Editing a nanobody against an MTH1187 family thiamine-binding protein

The target is a bacterial thiamine-binding protein of the MTH1187 family: MALLAISVAPGGTGSTSVSEYVAKAIKVATEDGRVKVELGPMFSTLEGEFEDVWEVARKMHLALVEAGAPRIATSIKIDDRRDKESTIESKMSALNSRL

The starting binder is a 122-residue nanobody: QVQLVESGGGSAQPGGSLRLSCAVSGSLSLISARGWFRQAPGKQRELVARIFTEDGKTNYADSVKGRFTISRDNGWNTVYLQSNSLKPEDSAVYYCNVQDLIPERGIINVYWGQGTQVTVSS

This is the structural model for those sequences.
């Protein structure tokens, strides 16, 4: 299981246009159906098999291309833990127990 | 607890048919989609068919269009995949999949069945 945090943003558009592009990328992720999605204010987090989170992230980036964005900035962070299961819930629980 | 149980897998001859079933149970908030994925050895898991709860719209992989049909019972507790005109290329483990929305939390959950083997002899 892997966690992939992703943020997509078009370049050279207004602020209203930004949220419309982001919404299209989110719809791509939910319509794919392979991975859990947790929306966040700066990043969305995908949870699933490593190959699945990568493919969904690729599709989210390409959604902005298909929507006509002239420039796209995409940020990705991956936590791919293979020695035990890592989930959004388990990672938040571990952090919270230390705060 | 959400449980997905597949059945109906097995062996078939080329040109044959199988009907896969997936029984969905447990506490779910808002099921938005149900579907079937498959994985052949050494390949990435791929979409076969989905059906969306809101409008009943279906979506099929190009490789199965006209041969496979997704359907459901009236209560949406069971989803089916009628697989006709089977080919050796259809041999794979078939997984049932459901998507559950928790919109007030911005969470879209995905649940998988254990998989059922379909083998089409060459």
């Amino acid at each position: 299981m892997a966690l992939l945090a992703i943020s997509v943003a078009p370049g050279g558009t207004g602020s209203t246009s930004v949220s419309e592009y982001v919404a299209k990328a989110i719809k791509v992720a939910t319509e794919d159906g392979r991975v859990k999605v947790e929306l966040g204010p700066m990043f969305s987090t995908l949870e699933g098999e490593f190959e699945d989170v990568w493919e969904v992230a690729r599709k989210m980036h390409l959604a902005l291309v298909e929507a006509g964005a002239p420039r796209i900035a995409t940020s990705i962070k991956i936590d791919d833990r293979r020695d035990k299961e890592s989930t959004i819930e388990s990672k938040m629980s571990a952090l919270n127990s230390r705060l | 607890q959400v449980q997905l149980v597949e059945s109906g897998g097995g062996s078939a001859q080329p040109g044959g048919s199988l009907r896969l079933s997936c029984a969905v149970s447990g506490s779910l908030s808002l099921i938005s989609a149900r579907g079937w994925f498959r994985q052949a050895p050494g390949k990435q898991r791929e979409l076969v068919a989905r059906i969306f709860t809101e409008d009943g719209k279906t979506n099929y992989a190009d490789s199965v269009k006209g041969r496979f049909t997704i359907s459901r019972d009236n209560g949406w507790n069971t989803v089916y995949l009628q697989s006709n005109s089977l080919k050796p290329e259809d041999s794979a483990v078939y997984y049932c999949n459901v998507q559950d929305l928790i919109p007030e939390r911005g969470i879209i959950n995905v649940y998988w069945g254990q998989g059922t083997q379909v083998t089409v002899s060459s």

The site runs from the end of a target helix (T30, E31, D32) through a loop (G33, R34, V35) into a strand (K36 to L39). The nanobody's CDR3 pairs with that strand through backbone hydrogen bonds, while its framework residues F37 and W112 rest against target R34. All structures and binding effects here are computed, not measured. Numbering is sequential along each chain rather than by an antibody scheme, and every edit is made to the running best binder.

In trial 1, the R50K/N97S variant is predicted to lose binding strength against the starting design. Binder R50 in CDR2 and N97 in CDR3 hydrogen-bond to the backbone of target E31 and G33, respectively, and the variant has no reliable placement. Lysine keeps the charge, but both replacements are shorter and may fail to reach the backbone.

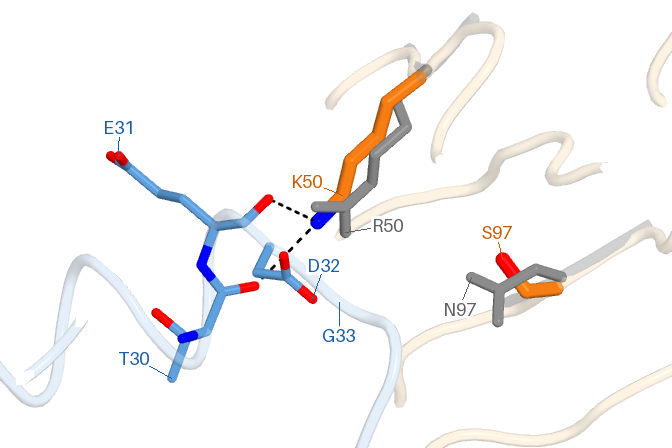
R50K/N97S is shown by target T30 to G33, with old side chains gray, new ones orange and target residues blue. The close-ups each come from a single predicted structure, whose polar contacts are dashed; the description keeps to bonds found in a majority of the models.

In trial 2, R50N/Q99Y/I108N seems to hurt predicted binding badly. It replaces two side chains that bond to the target backbone, R50 at E31 and Q99 at T30, and puts an amide where I108 covers target T30 and V37. With no dependable model of the complex, the three effects cannot be separated.

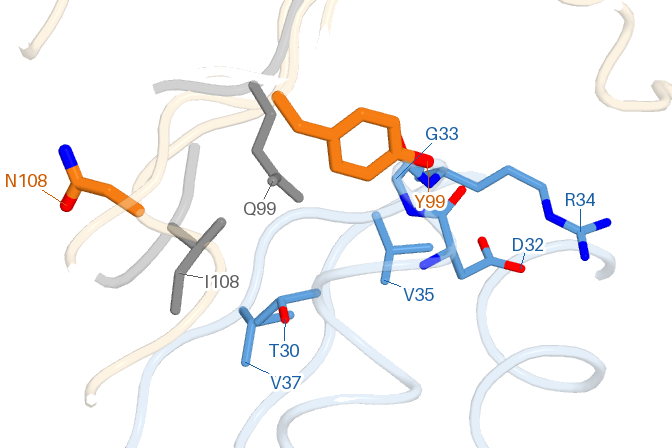
I108N and Q99Y are overlaid on the earlier pose, near target T30, G33 and V37.

Trial 3 is S32K/I108T, and the predicted hold on the target is tighter. Binder T108 keeps the packing on target T30 and the backbone bond to V37, though it no longer packs against V37. The new CDR1 lysine only grazes target T30 and E31, and binder R50 gains a bond to the backbone of target D32. Threonine is smaller than isoleucine but still beta-branched, which may suit strand pairing in a tight space. Both edits carry forward.

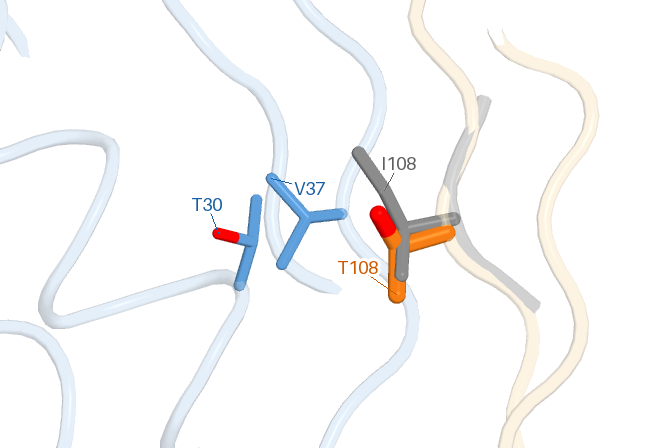
I108T is shown beside target T30 and V37.

For trial 4, I107A/T108I/N109Y, the computed call on binding is unfavorable. Binder A107 still meets target E38, I108 keeps threonine's contacts, and Y109 lies against target K36, which asparagine hardly reaches. No lost contact explains the drop, though alanine offers less surface to bury.

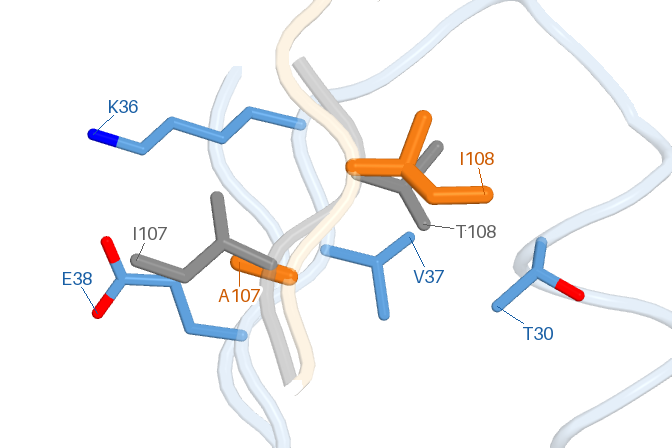
T108I and I107A are shown with target T30 and K36 to E38.

Swapped into the running best in trial 5, R50H/V110Y severely impairs modelled binding. Binder V110 nestles against target G33, R34 and V35, where tyrosine may be too big, and histidine probably cannot reproduce R50's bonds to target E31 and D32. The variant has no convincing bound pose to confirm either idea.

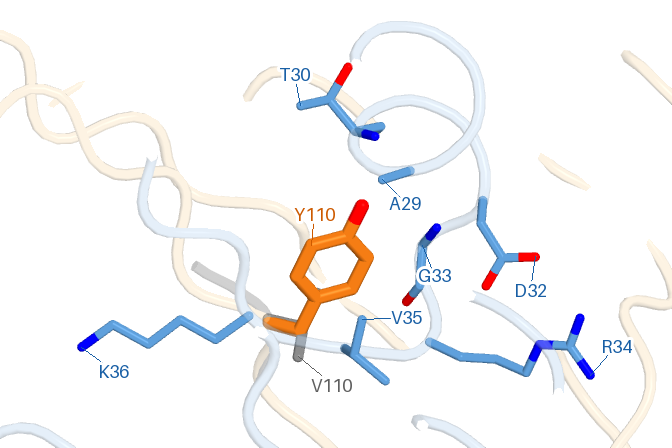
V110Y is overlaid on the earlier pose, by target G33, R34 and V35.

In trial 6, the L30R/K32S/T108V variant roughly keeps the predicted strength of the running best, and is not adopted. Valine matches threonine's contacts with target T30 and V37, hinting that shape matters more than the hydroxyl. Binder position 30 stays clear of the target, position 32 loses its faint contact, and binder V110 slips off target R34.

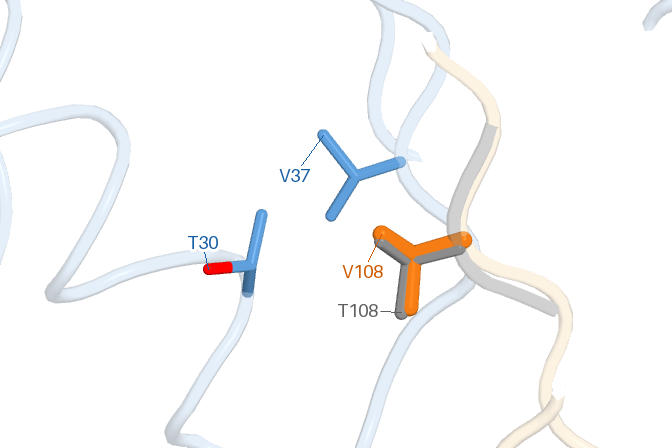
T108V is shown next to target T30 and V37.

In trial 7, F52W/T53V/R105K seems to help predicted binding. Binder W52 in CDR2 rests on target E31, whereas phenylalanine has no lasting contact. Positions 53 and 105 make no stable contact before or after, so the larger ring is the likeliest contributor, although it is not tested alone. The gain comes despite lost hydrogen bonds from the binder's R45 backbone to target R34 and from binder Q99 to target T30. All three edits carry forward.

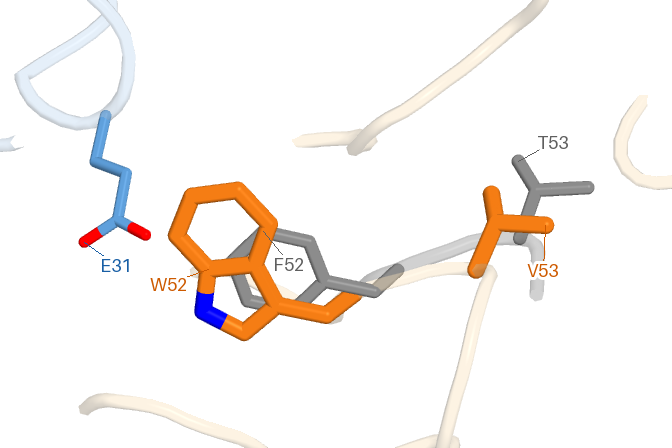
F52W and T53V are shown with target E31.

Trial 8 is I107V/V110F, and the predicted hold is much looser. Valine trims the side chain lying on target E38, while phenylalanine puts a ring where binder V110 meets the target loop. Crowding at the loop is plausible, but the variant cannot be placed with confidence.

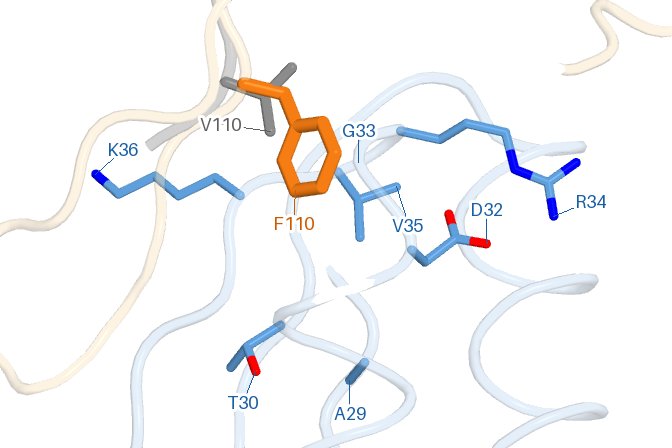
V110F is overlaid on the earlier pose, against target G33, R34 and V35.

For trial 9, N97V/Q99R/N109W, the computed call is strongly unfavorable. Valine cannot make N97's side-chain bond to target G33. Binder Q99, which now packs on that same glycine, and N109, at the edge of target K36, both become bulkier. No trustworthy pose emerges, so lost bonding and crowding both remain possible.

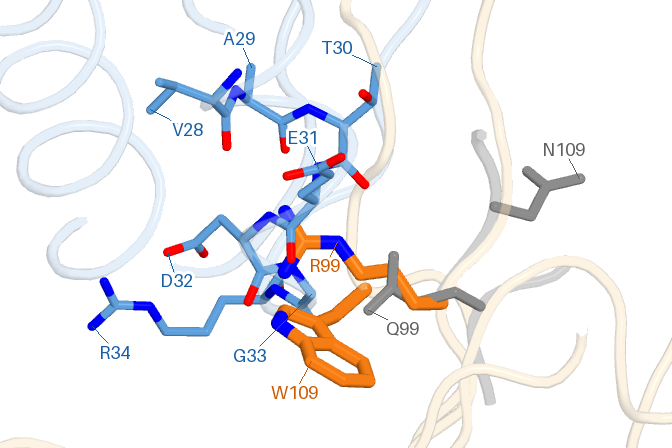
Q99R and N109W are overlaid on the earlier pose, with target V28 to R34.

Introduced in trial 10, I107T/T108N impairs predicted binding. Binder N108 adds packing on target V37 and a bond to the backbone of target V35, and the binder's R45 bond returns. However, T107 only brushes target V37 and E38, where isoleucine packs against E38. The added bonds may not repay that loss and the cost of taking an amide out of water.

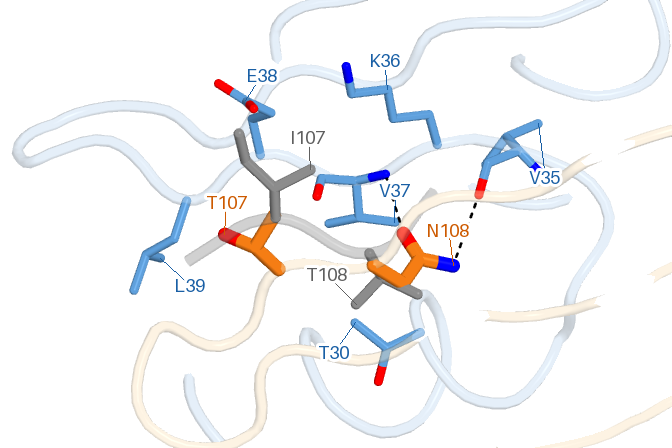
T108N and I107T are shown with target T30 and V35 to L39.

In trial 11, the Q99Y/T108S variant loses a great deal of predicted strength against the running best. Tyrosine may crowd target G33, where Q99 sits, and serine lacks the methyl that probably helps T108 cover target T30. The bound geometry is uncertain, as in the earlier trial containing Q99Y.

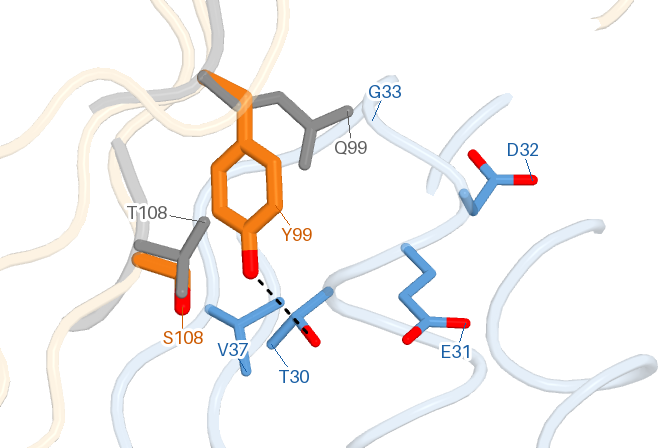
T108S and Q99Y are shown near target T30, G33 and V37.

In trial 12, G106R/V110P seems to hurt modelled binding. Binder R106 keeps the backbone bond to target L39 and adds packing there, while P110 trades valine's contact with target G33 for K36. Binder I107 and N109 also settle against target K36. Uncovering G33 or constraining the CDR3 backbone may outweigh these additions.

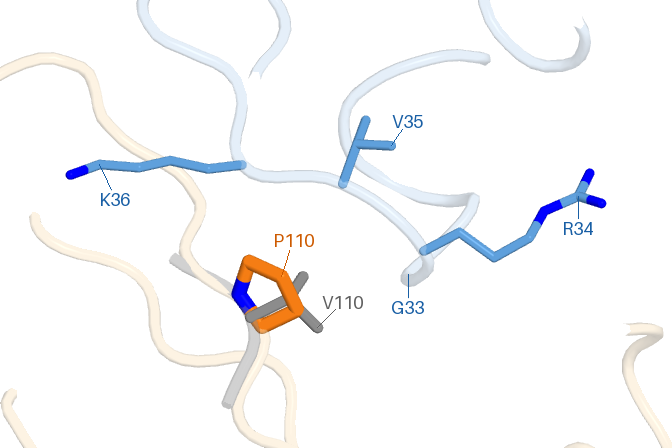
V110P is shown against target G33 to K36.

Trial 13 is N97G/I107L/N109I, and the expected hold is far looser. Glycine removes the side chain that bonds to target G33, while the other edits reshape the surface facing target E38 and K36. The model gives no clear pose, but losing the N97 amide is a feature shared with trials 1 and 9.

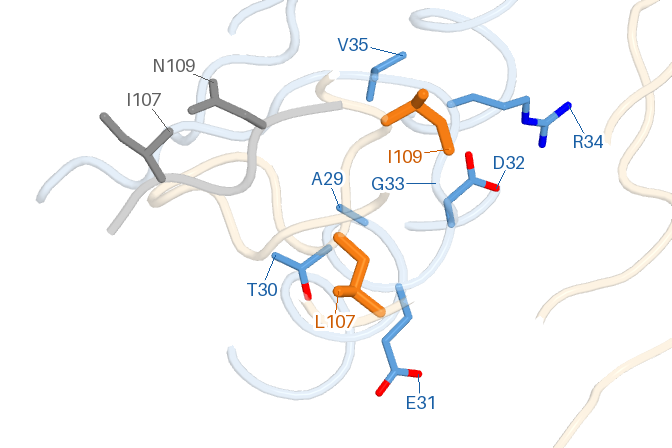
I107L and N109I are overlaid on the earlier pose, with target A29 to V35.

For trial 14, W52D/G106R/V110L, the predicted effect is very unfavorable. Aspartate replaces the ring on target E31 with a like charge, which could repel it. Leucine may fit the target loop less well than valine, and the glycine opposite target L39 is gone too. Without a reliable structure, none can be singled out.

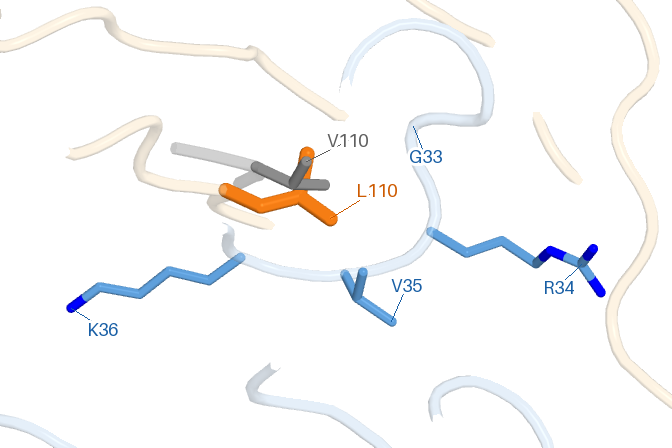
V110L is shown by target G33 to K36.

Placed in the running best in trial 15, G106P/T108N weakens predicted binding. The backbone bonds to target L39 and V37 both survive, proline adds packing on L39, and asparagine bonds to the backbone of target T30. These contacts do not explain the decline, though proline's rigidity or the lost beta branch at 108 might.

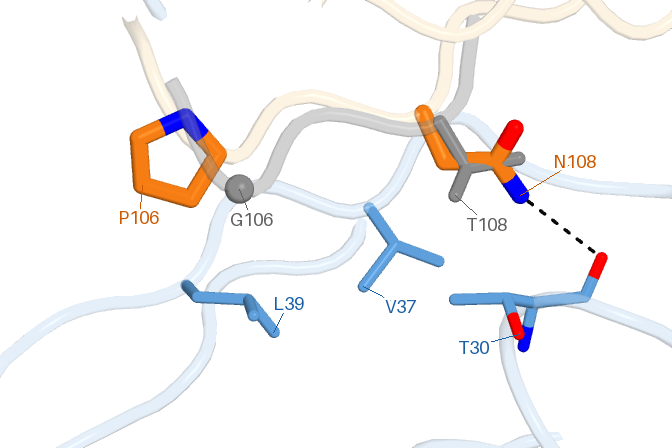
T108N and G106P are shown with target T30, V37 and L39.

In trial 16, the G106L/N109D variant is predicted to bind far more weakly than the running best. Leucine keeps the backbone bond to target L39 and packs against it, while binder D109 and I107 both meet target K36. Aspartate beside lysine looks attractive, but no salt bridge appears, and the contacts leave this large drop unexplained.

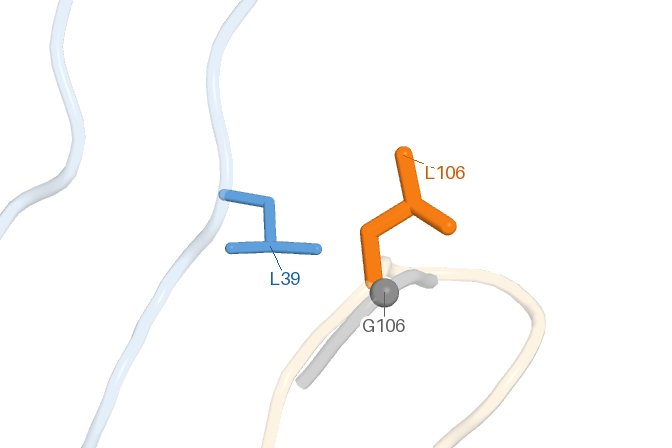
G106L is shown by target L39, with the old binder overlaid on the new pose.

In trial 17, W52H/I107Y seems to do considerable harm to predicted binding. Histidine loses tryptophan's contact with target E31, while Y107 spans target K36 as well as E38. The result fits a need for a large ring at binder position 52, although tyrosine may carry a cost of its own.

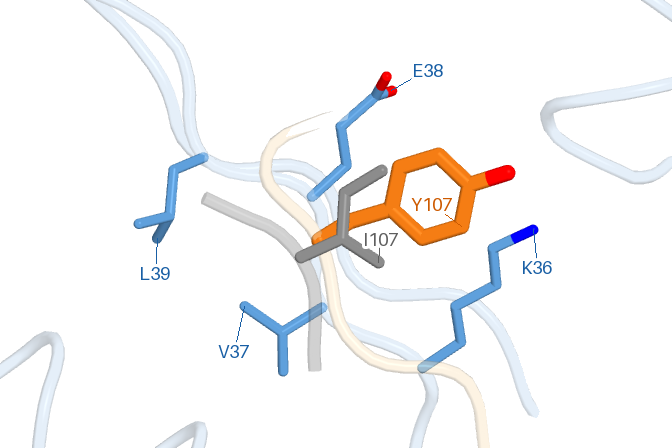
I107Y is shown along target K36 to L39.

Trial 18 is R50Y/N109Y/V110T, and the modelled hold is much looser. The arginine bonding to target E31 and D32 is removed, a ring is added near target K36, and a hydroxyl replaces a valine methyl at the target loop. The pose is unresolved, as with every R50 replacement tried, which suggests that the arginine is an anchor.

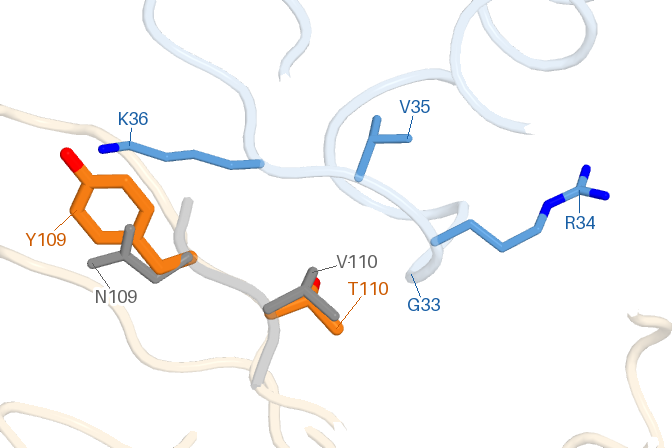
V110T and N109Y are overlaid on the earlier pose, by target G33 to K36.

For trial 19, L30R/L101V, the computed call is favorable, and both edits are kept. Neither binder position, 30 in CDR1 or 101 in CDR3, touches the target consistently before or after, so direct contacts do not explain the gain. A change in loop shape or long-range attraction to the acidic site is possible, though L30R also appears in the neutral trial 6.

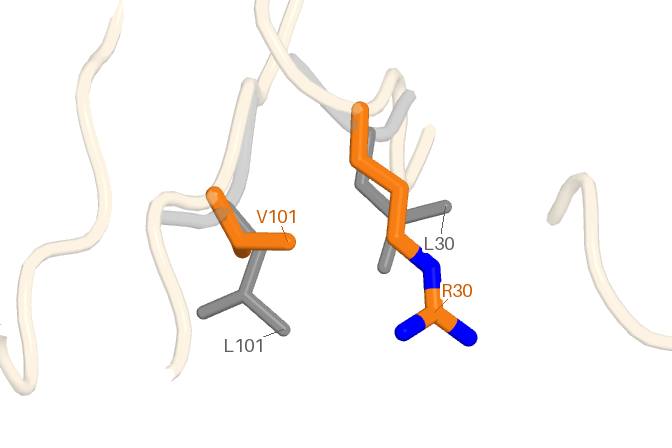
L30R and L101V are shown, with no target residue close enough to draw.

The overall best design carries L30R/S32K/F52W/T53V/L101V/R105K/I108T: QVQLVESGGGSAQPGGSLRLSCAVSGSLSRIKARGWFRQAPGKQRELVARIWVEDGKTNYADSVKGRFTISRDNGWNTVYLQSNSLKPEDSAVYYCNVQDVIPEKGITNVYWGQGTQVTVSS

It is predicted to bind far better than the start, with moderate confidence in the modelled interface. In that model, binder R45 bonds through its backbone to target R34 and forms a salt bridge with target D52.

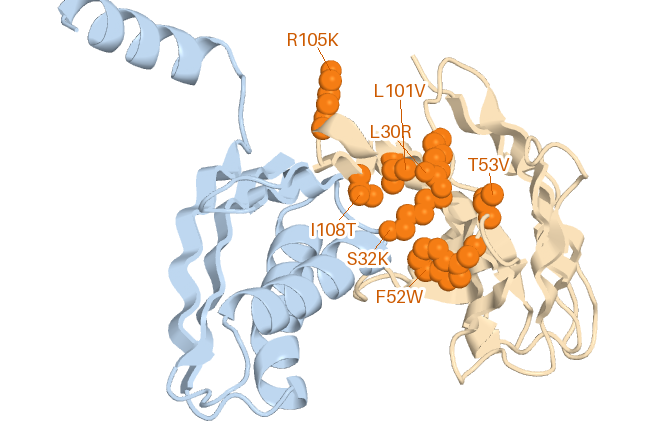
The final complex shows the target in pale blue and the binder in pale orange, with side chains changed from the start as orange spheres.

The predictions favor a binder that pairs with the target strand and hydrogen-bonds to the exposed backbone where the helix ends. Along the strand, that means glycine at binder 106 opposite target L39, isoleucine at 107 on target E38, and a small beta-branched residue at 108, threonine or perhaps valine, by target T30 and V37. Around the helix end, they favor binder R50 and N97 as hydrogen-bond donors, Q99 against target G33, and a broad tryptophan ring at 52 on target E31. A compact valine at 110 covers the target loop, alongside the binder's unedited F37 and W112.

Since edits always come in groups, these preferences are inferences. The predictions argue against replacing binder R50, N97 or G106, adding bulk at 99 or 110, putting asparagine at 108, or shrinking W52. They also give no reason to chase extra packing on target K36 or L39, as every variant that gains it is predicted to bind less well.